# Substitutions at the interface of a nanobody with a bacterial tRNA methyltransferase

Target, a putative bacterial tRNA (cytidine(34)-2'-O)-methyltransferase: MNPPPQPCFNIVLVAPEIPQNTGSIGRLCVCVDAALHLIKPLGFSLDEAHLRRAGLDYWPYLNWSLYENWNDFLARNNNPENMIFCSTKTTQNLYECTLRPGDWLVFGNEGHGLPPDFYEKYADKLFTIPMPGQHARSHNLANAVSIALYEGLRQMYWSKVL

Starting nanobody (VHH): QVQLQESGGGLVQPGGSLRLSCAASGDVSRIVLMGWYRQSPGKQRELVATITKRGVTNHVYSVKGRFTISRENAKNAWYLQMNSLKPEDTGVYYCHALLNDGSESWGQGTQVTVSS

Modelled complex:
């Protein structure tokens, strides 16, 4: 099995609010050579002392970028077309999506999810991660990223083994 | 503020039809996504269908082909046409709006009961 291209996927966090979630996602991205894209405003400081409190000792190995806003992200990445957006407010199941190497997996923040205008602008590119539990309202951000990223890896590497 | 009012629920036999209506009032220009959710006893509220301002729709797989969400811009209203109803469709149905600041508005709910 050939190794995936680098990055295997691009993880995009829009206005993340909780440093521990971003820290966990950063570690995950280092583990699989995914790129991390952070779009301001952030709910936390990225200075080294703050990163140490969040347990981000792998930060030097992380392929990451910081953007002033969504338009800055689009401009600096040449308007990516292979984006899919995670939300609880849609019905397209993650496991019905085809995930290809280098795809852009976009996640909203912990408090408000995706920017509201994304639902019209990207209406055909939304997906959800099923939550069959009786009391669940949403997945934790780091968990949602892990599930979606590893479904992408499963499709690339292990679809024939499973 | 945005206020939502549902109507159209009731008791129906399996295979029957109902049409739910949601009327929005207040700052309706703030609405960016419209939808319907349902809640069965002992379960969490789950999404049934959404529609965007341009009319792009999504339906959960279990209702696809049986339920149709639609909207009427002139009346600030959206609807859920429910055909071929099954007992598992029983629950309280809520209309839902996502606003342009990320906040949500909900109706009070209308009971749909599918039983012989």
């Amino acid at each position: 099995m050939n190794p995936p291209p680098q990055p295997c996927f691009n993880i995009v966090l829009v206005a993340p609010e909780i440093p521990q979630n971003t820290g966990s996602i950063g570690r995950l991205c280092v583990c699989v050579d995914a790129a991390l894209h952070l779009i301001k405003p952030l709910g936390f400081s990225l200075d080294e002392a703050h990163l140490r409190r969040a347990g981000l000792d792998y930060w030097p190995y992380l392929n990451w970028s910081l953007y002033e806003n969504w338009n800055d992200f689009l401009a600096r990445n040449n308007n990516p077309e292979n984006m899919i957006f995670c939300s609880t407010k849609t019905t397209q199941n993650l496991y019905e999506c085809t995930l290809r190497p280098g795809d852009w997996l976009v996640f909203g923040n912990e408090g408000h999810g995706l920017p509201p205008d994304f639902y019209e602008k990207y209406a055909d590119k939304l997906f959800t991660i099923p939550m069959p539990g009786q009391h669940a309202r949403s997945h934790n951000l780091a968990n949602a990223v892990s599930i979606a990223l590893y479904e992408g890896l499963r499709q690339m590497y292990w679809s024939k083994v499973l | 503020q945005v206020q939502l009012q549902e109507s159209g629920g009731g008791l129906v036999q399996p295979g029957g039809s109902l049409r739910l209506s949601c009327a929005a009032s207040g700052d309706v220009s703030r609405i960016v996504l419209m939808g319907w959710y349902r809640q069965s006893p002992g379960k969490q509220r789950e999404l049934v269908a959404t529609i965007t301002k341009r009319g792009v729709t999504n339906h959960v797989y279990s209702v696809k082909g049986r339920f149709t969400i639609s909207r009427e811009n002139a009346k600030n209203a959206w609807y859920l046409q429910m055909n071929s109803l099954k007992p598992e469709d029983t629950g309280v149905y809520y209309c839902h709006a996502l606003l342009n600041d990320g906040s949500e508005s909900w109706g009070q709910g209308t009971q749909v009961t599918v039983s012989s």

Residues are numbered sequentially along each chain, not by an antibody scheme. All structures and effects described here were computed, and none was measured.

The site combined helical target residues (Pro116, Tyr119, Glu120) with loops around Lys89, His112, Ala123 and Gln134. The binder's CDR1 and CDR3 lay against target Lys89, Pro116 and Tyr119, and its CDR2 met Thr91, Glu120 and Ala123. Its framework touched Lys89, Thr90 and Gln134. Each variant was built on, and compared with, the best design so far, called the template.

## CDR2 and CDR1 at the target helix

Substituting Thr50 to Glu, Arg54 to Lys and His59 to Thr, all in CDR2, gave much poorer predicted binding. No reliable complex was obtained. In the template, Arg54 formed a salt bridge and hydrogen bonds with target Glu120, the His59 backbone bonded to target Thr91, and Thr50 grazed target Lys89. The loss could not be assigned to any one substitution.

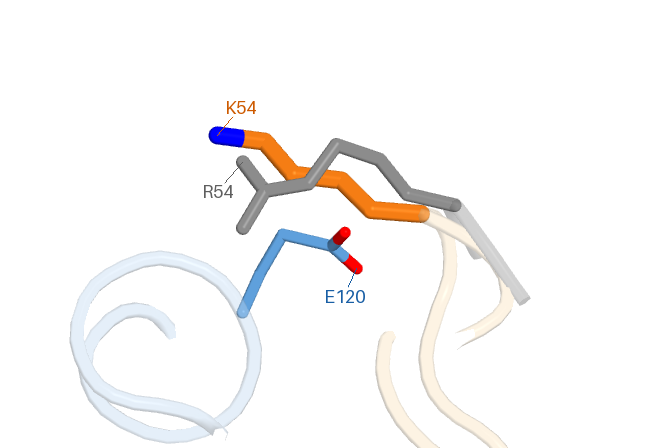
Arg54 to Lys beside target Glu120, overlaid on the template's pose, with the old side chain gray, the new one orange and target residues blue. Here and below, any dashes link polar atoms that lie close in one sampled model; only those that persist from model to model count as bonds in the text.

Leu33 to Gly in CDR1, with Arg54 to Gln, was predicted to cause a large loss in complex formation. The binder could not be placed with confidence. Glycine removed a side chain that had packed against target Lys89 and Tyr119, and glutamine removed the positive charge facing target Glu120. Either could have contributed.

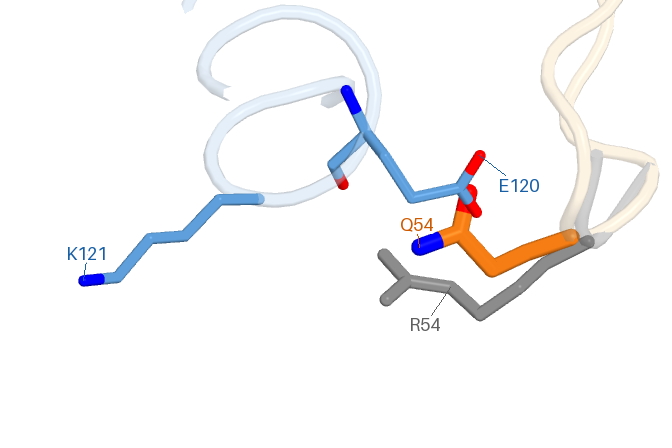
Arg54 to Gln, overlaid on the template's pose, with target Glu120 and Lys121.

## CDR3 at the histidine and proline patch, with CDR2 positions

Asn100 to Asp and Gly102 to Tyr, both in CDR3, were together computed to favor binding. Gly102 had only brushed target His112 and Pro116, whereas tyrosine packed against both and against Pro115. Position 100 stayed marginal to Pro116. Aromatic rings pair well with proline and histidine, making tyrosine the likelier contributor, although it was not tested separately. This variant became the template.

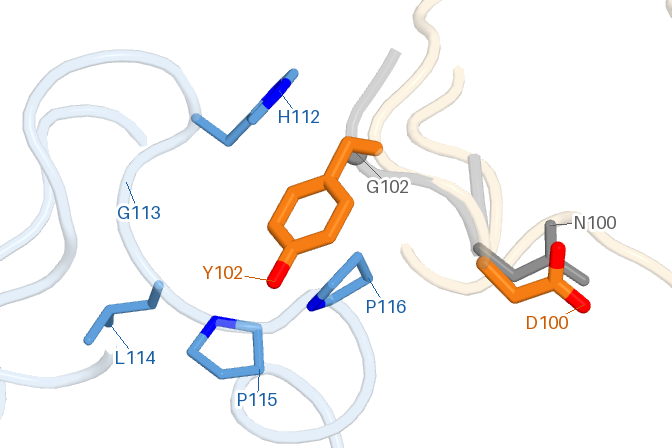
Gly102 to Tyr and Asn100 to Asp, with target His112, Pro115 and Pro116.

Asn58 to Arg in CDR2, with Tyr102 to Arg, likely made a looser binder. Arg58 kept the packing on target Thr91 and added a hydrogen bond to the target's Ala123 backbone and a salt bridge with its Asp124. Arg102 retained target His112 and Pro116 but lost Pro115. The added polar contacts may not have compensated for losing the ring.

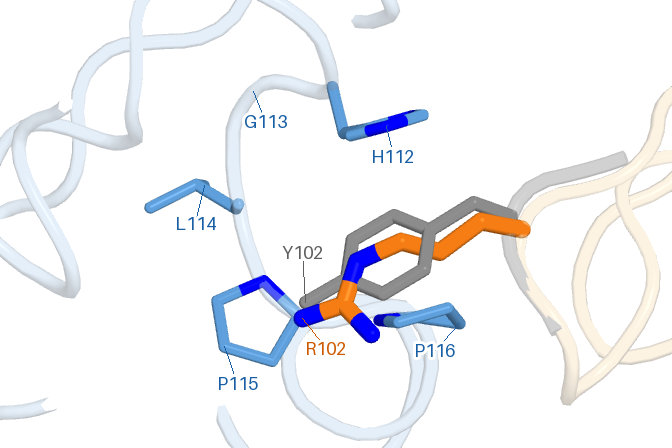
Tyr102 to Arg, with target His112, Pro115 and Pro116.

With Arg54 to Lys, plus His96 to Tyr and Leu99 to Pro in CDR3, binding was expected to be weaker than the template's. Lys54 kept the backbone hydrogen bond and packing with target Glu120 but not the salt bridge. Tyr96 packed on target Lys89, which histidine had only grazed, and position 99 remained peripheral. Elsewhere, binder Val60 gained contact with target Thr91 while Asn58 and His59 lost theirs, and binder Gln44 lost a hydrogen bond to target Ala136. No single cause stood out.

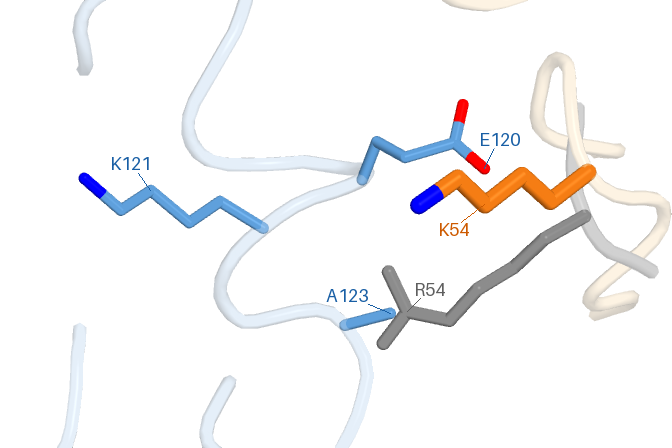
Arg54 to Lys, with target Glu120, Lys121 and Ala123.

Arg54 to His alone gave poorer predicted binding. Histidine still packed against target Glu120 and hydrogen-bonded to it, but the salt bridge and the bond to the glutamate's backbone were gone. A shorter, mostly neutral side chain probably suited this acidic residue less well.

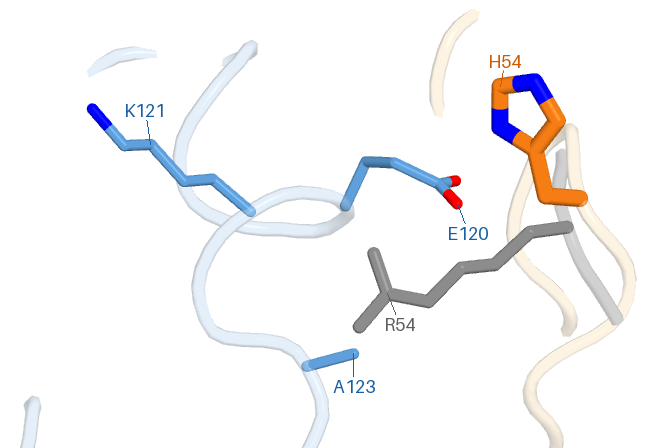
Arg54 to His, with target Glu120, Lys121 and Ala123.

Combining Asn58 to Gly, Leu99 to Tyr and Tyr102 to Gln produced a modelled loss in binding. Gly58 largely withdrew from target Thr91, which binder Val60 now touched, and Tyr99 stayed at the margin of target Pro116. Gln102 hydrogen-bonded to target His112 and packed on it and Pro116, but missed Pro115. Binder Leu98 also lost Pro116, so reduced coverage of the prolines was a plausible cause.

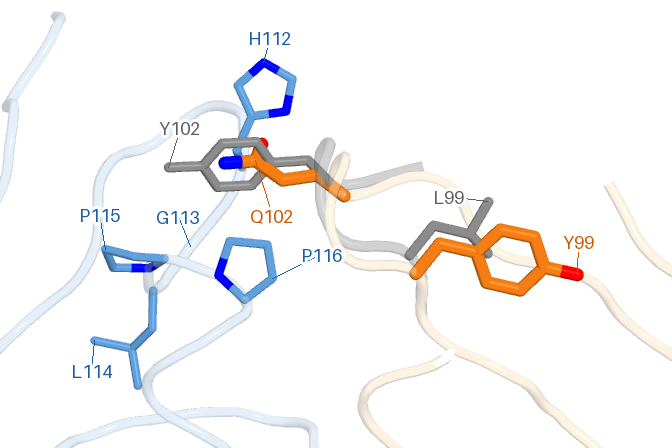
Tyr102 to Gln and Leu99 to Tyr, with target His112, Pro115 and Pro116.

## CDR3 across Lys89, Tyr119 and the prolines

Val56 to Ile in CDR2, with Leu98 to Val and Tyr102 to Arg, was predicted to be strongly unfavorable. Ile56 packed on target Ala123 as valine had. Leu98 had spanned target Lys89, Pro116 and Tyr119, but the shorter valine reached only Lys89, and Arg102 again lost target Pro115. The reduced nonpolar packing in CDR3 probably accounted for much of the loss.

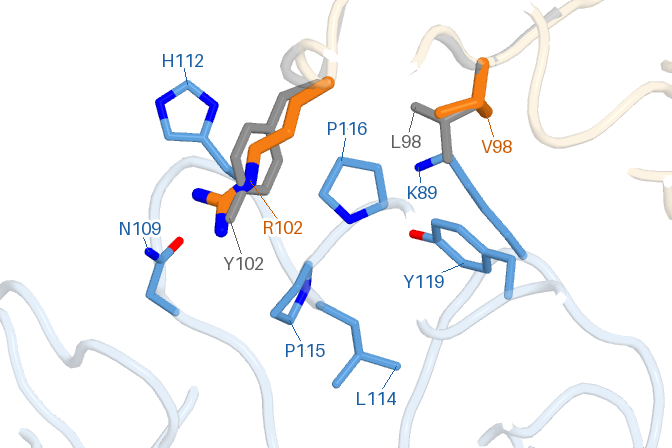
Tyr102 to Arg and Leu98 to Val, with target Lys89, His112, Pro115, Pro116 and Tyr119.

Leu98 to Ile alone likely loosened binding. Isoleucine kept target Lys89 and Tyr119 but lost Pro116, and binder Leu33 no longer packed on Lys89. Because the two isomers differ in where they branch, the result suggested that shape mattered here as well as hydrophobicity.

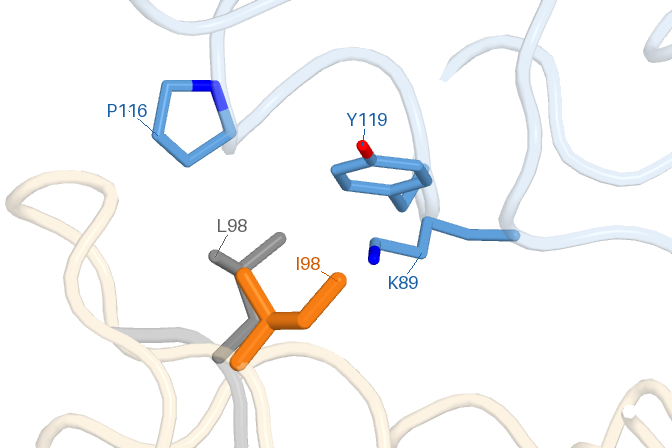
Leu98 to Ile, with target Lys89, Pro116 and Tyr119.

For Leu98 to Pro with Tyr102 to Gln, expected binding fell far below the template's. The prediction gave no dependable pose. Both side chains that had covered the target prolines from CDR3 were replaced, and proline may also have constrained the binder's backbone.

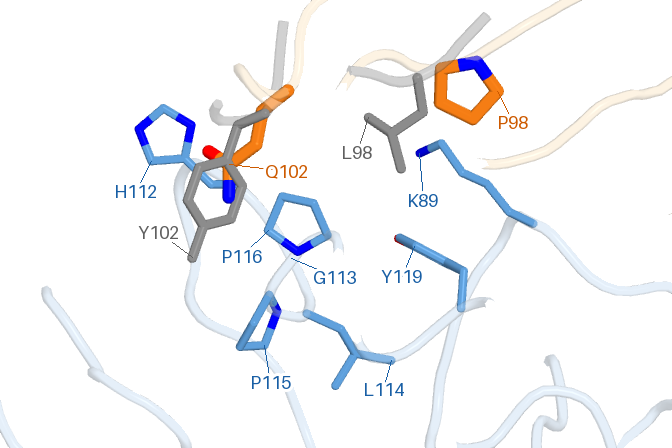
Tyr102 to Gln and Leu98 to Pro, with target Lys89, His112, Pro115, Pro116 and Tyr119.

Tyr102 to Asp alone gave much poorer predicted binding. Aspartate hydrogen-bonded to target His112 and packed on it and Pro116, but lost Pro115. A small charged group is costly to strip of water and offers little surface to proline rings, which probably outweighed the new hydrogen bond.

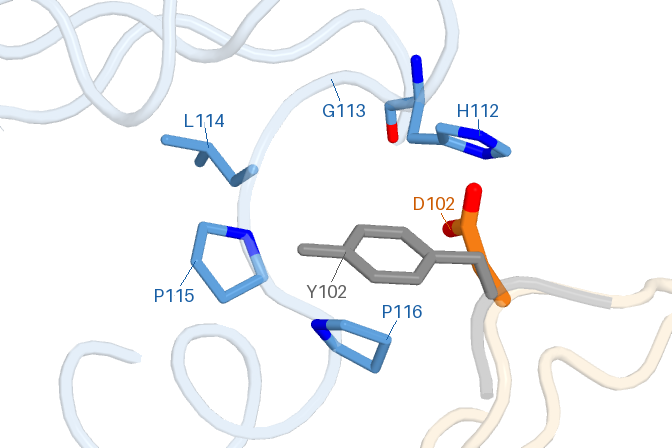
Tyr102 to Asp, with target His112, Pro115 and Pro116.

Leu33 to Glu, Thr52 to Asn in CDR2 and Tyr102 to Phe together caused a large computed loss. The binder's placement was uncertain. Glutamate put a charge where leucine had packed on target Lys89 and Tyr119, and asparagine replaced a threonine resting on target Glu120. Phenylalanine preserved the ring at 102, but its own effect could not be judged in this combination.

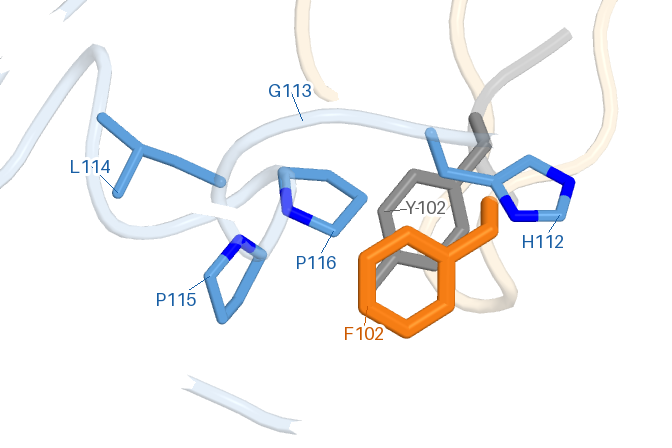
Tyr102 to Phe, with target His112, Pro115 and Pro116.

## CDR2 near Thr91 and Glu120, with CDR3 position 98

Asn58 to Gly alone was predicted to be favorable for binding. Asparagine had packed on target Thr91. Glycine hardly reached it, and binder framework residue Val60 packed there instead. Removing the side chain may have let this nonpolar contact form. The earlier variant containing Gly58 had therefore probably suffered from its CDR3 substitutions. Gly58 joined Asp100 and Tyr102 in the template.

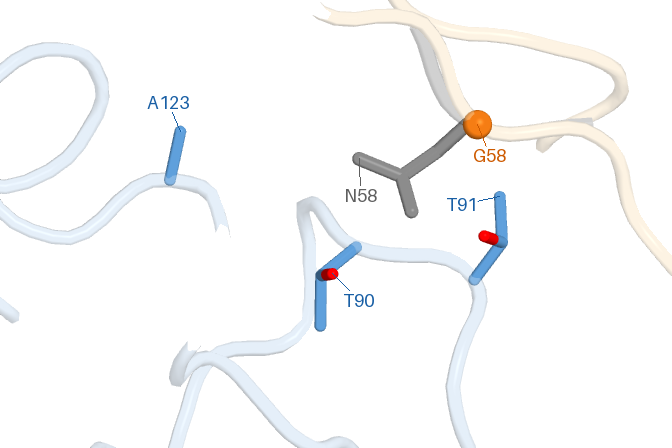
Asn58 to Gly, with target Thr90, Thr91 and Ala123.

Arg54 to Tyr, Gly58 to Thr and Leu98 to Glu likely made a far looser binder. No credible arrangement of the complex emerged. The variant removed the charge facing target Glu120, restored a side chain near target Thr91, and put a carboxylate where leucine had packed on target Lys89, Pro116 and Tyr119. These effects could not be separated.

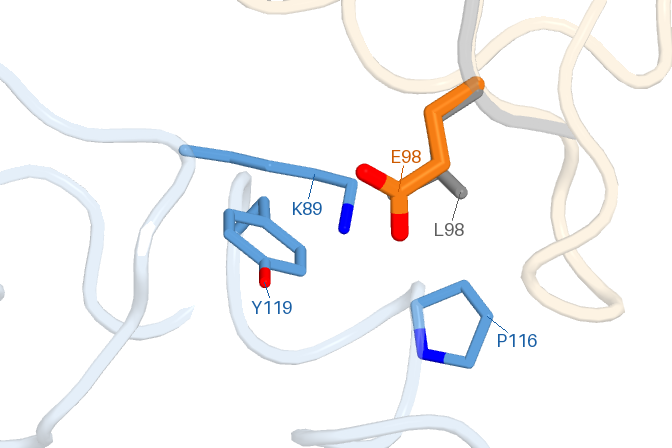
Leu98 to Glu, overlaid on the template's pose, with target Lys89, Pro116 and Tyr119.

With Thr52 to Asn alone, binding was expected to weaken. In this template, threonine only skimmed target Tyr119, Glu120 and Ala123. Asparagine gained a hydrogen bond to the Tyr119 backbone, and binder Gln44 gained packing on target Ala136. However, the backbones of binder Lys53 and Arg54 lost their hydrogen bonds to Glu120, suggesting that the larger residue disturbed the loop's fit around the glutamate.

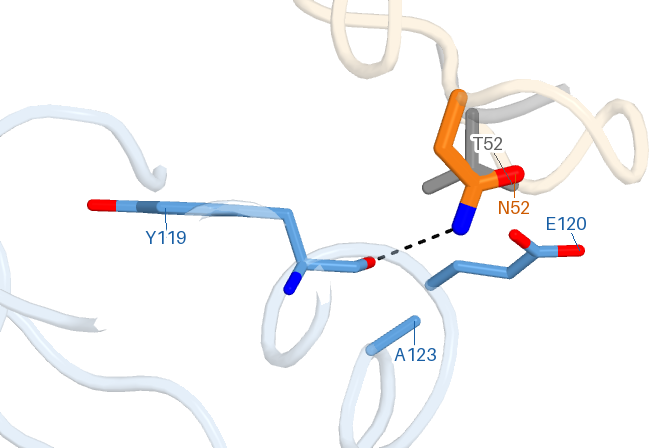
Thr52 to Asn, with target Tyr119, Glu120 and Ala123.

Thr52 to Gly, Lys53 to Arg and Arg54 to Glu gave much poorer predicted binding. The complex could not be modelled reliably. All three positions lay in the CDR2 segment that held target Glu120. Repulsion between that residue and binder Glu54 was a plausible cause, although added flexibility from Gly52 could also have contributed.

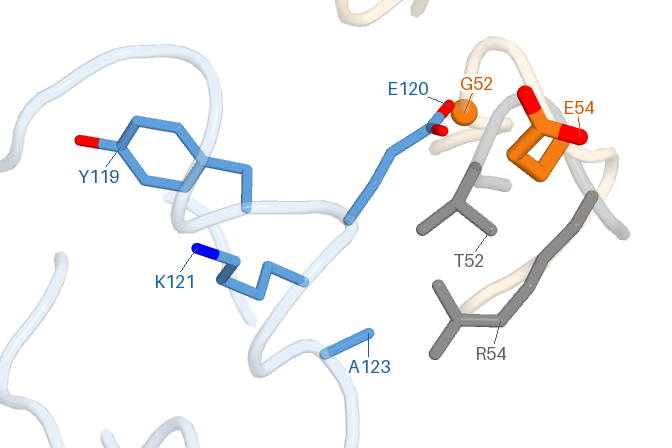
Arg54 to Glu and Thr52 to Gly, with target Tyr119, Glu120 and Ala123.

## The CDR loops around Pro116 and Glu120

Val32 to Tyr in CDR1, with Leu98 to Arg and Tyr102 to Arg, brought a large predicted loss. No pose could be trusted. All three original side chains had packed on target Pro116. The substitutions added bulk and positive charge around this nonpolar residue, and Arg98 may also have been repelled by target Lys89.

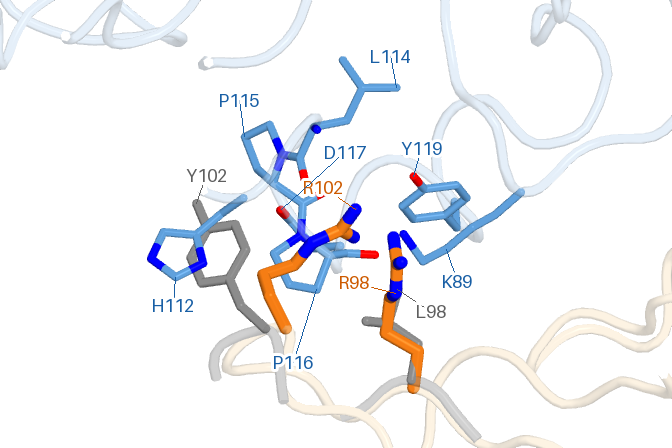
Tyr102 to Arg and Leu98 to Arg, overlaid on the template's pose, with target Lys89, His112, Pro116 and Tyr119.

Lys53 to Gly, Arg54 to Lys and Leu98 to Phe were together computed to favor binding. Gly53 kept the backbone hydrogen bond to target Glu120, which needs no side chain. Lys54 kept its own backbone bond and packing but lost the salt bridge, while binder Thr52 gained packing on Glu120. Phe98 spanned target Lys89, Pro116 and Tyr119 as leucine had, perhaps filling the space more fully. No substitution could be credited individually, and Lys54 had also appeared in variants with poorer predictions. All three were retained.

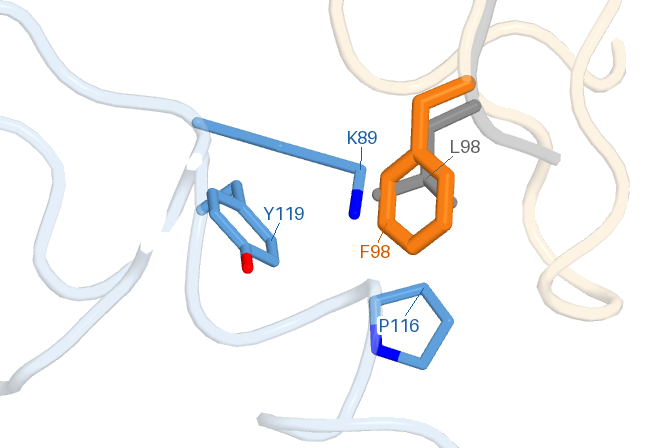
Leu98 to Phe, with target Lys89, Pro116 and Tyr119.

## The complete interface

The best design carried Lys53 to Gly, Arg54 to Lys, Asn58 to Gly, Leu98 to Phe, Asn100 to Asp and Gly102 to Tyr. Its interface was modelled with confidence, and its predicted binding was far better than that of the starting nanobody.

Final sequence: QVQLQESGGGLVQPGGSLRLSCAASGDVSRIVLMGWYRQSPGKQRELVATITGKGVTGHVYSVKGRFTISRENAKNAWYLQMNSLKPEDTGVYYCHAFLDDYSESWGQGTQVTVSS

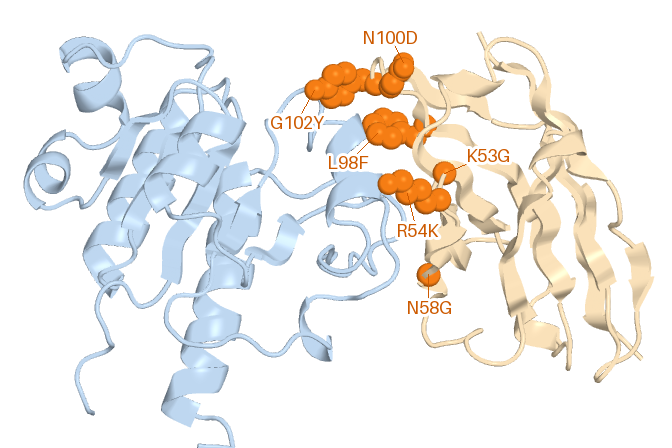
The final complex, with the target pale blue, the binder pale orange and side chains that differ from the start as orange spheres.

The predictions favored broad nonpolar coverage from CDR3. Binder position 98 suited leucine or phenylalanine, each reaching target Lys89, Pro116 and Tyr119. Position 102 suited tyrosine, which covered target His112, Pro115 and Pro116. Beta-branched residues at 98 and small acidic ones at 102 should be avoided, and other charged or polar replacements at these positions appeared only in variants predicted to bind less well.

At target Glu120, the predictions favored backbone hydrogen bonds from binder positions 53 and 54, with threonine rather than asparagine at 52. A long basic side chain at 54 was present in every template, although a salt bridge was not essential. Glycine was preferred to asparagine at 58, where it accompanied packing of binder Val60 on target Thr91.

The best design also retained binder Val32, Leu33, Leu47 and Val56 as nonpolar contacts, Gln44 and the His59 backbone as hydrogen-bonding partners, and Glu104 in a salt bridge with target Lys89. None of these was tested alone. Overall, the predictions argued against adding polar contacts at the expense of packing on the target prolines or of the backbone bonds to Glu120.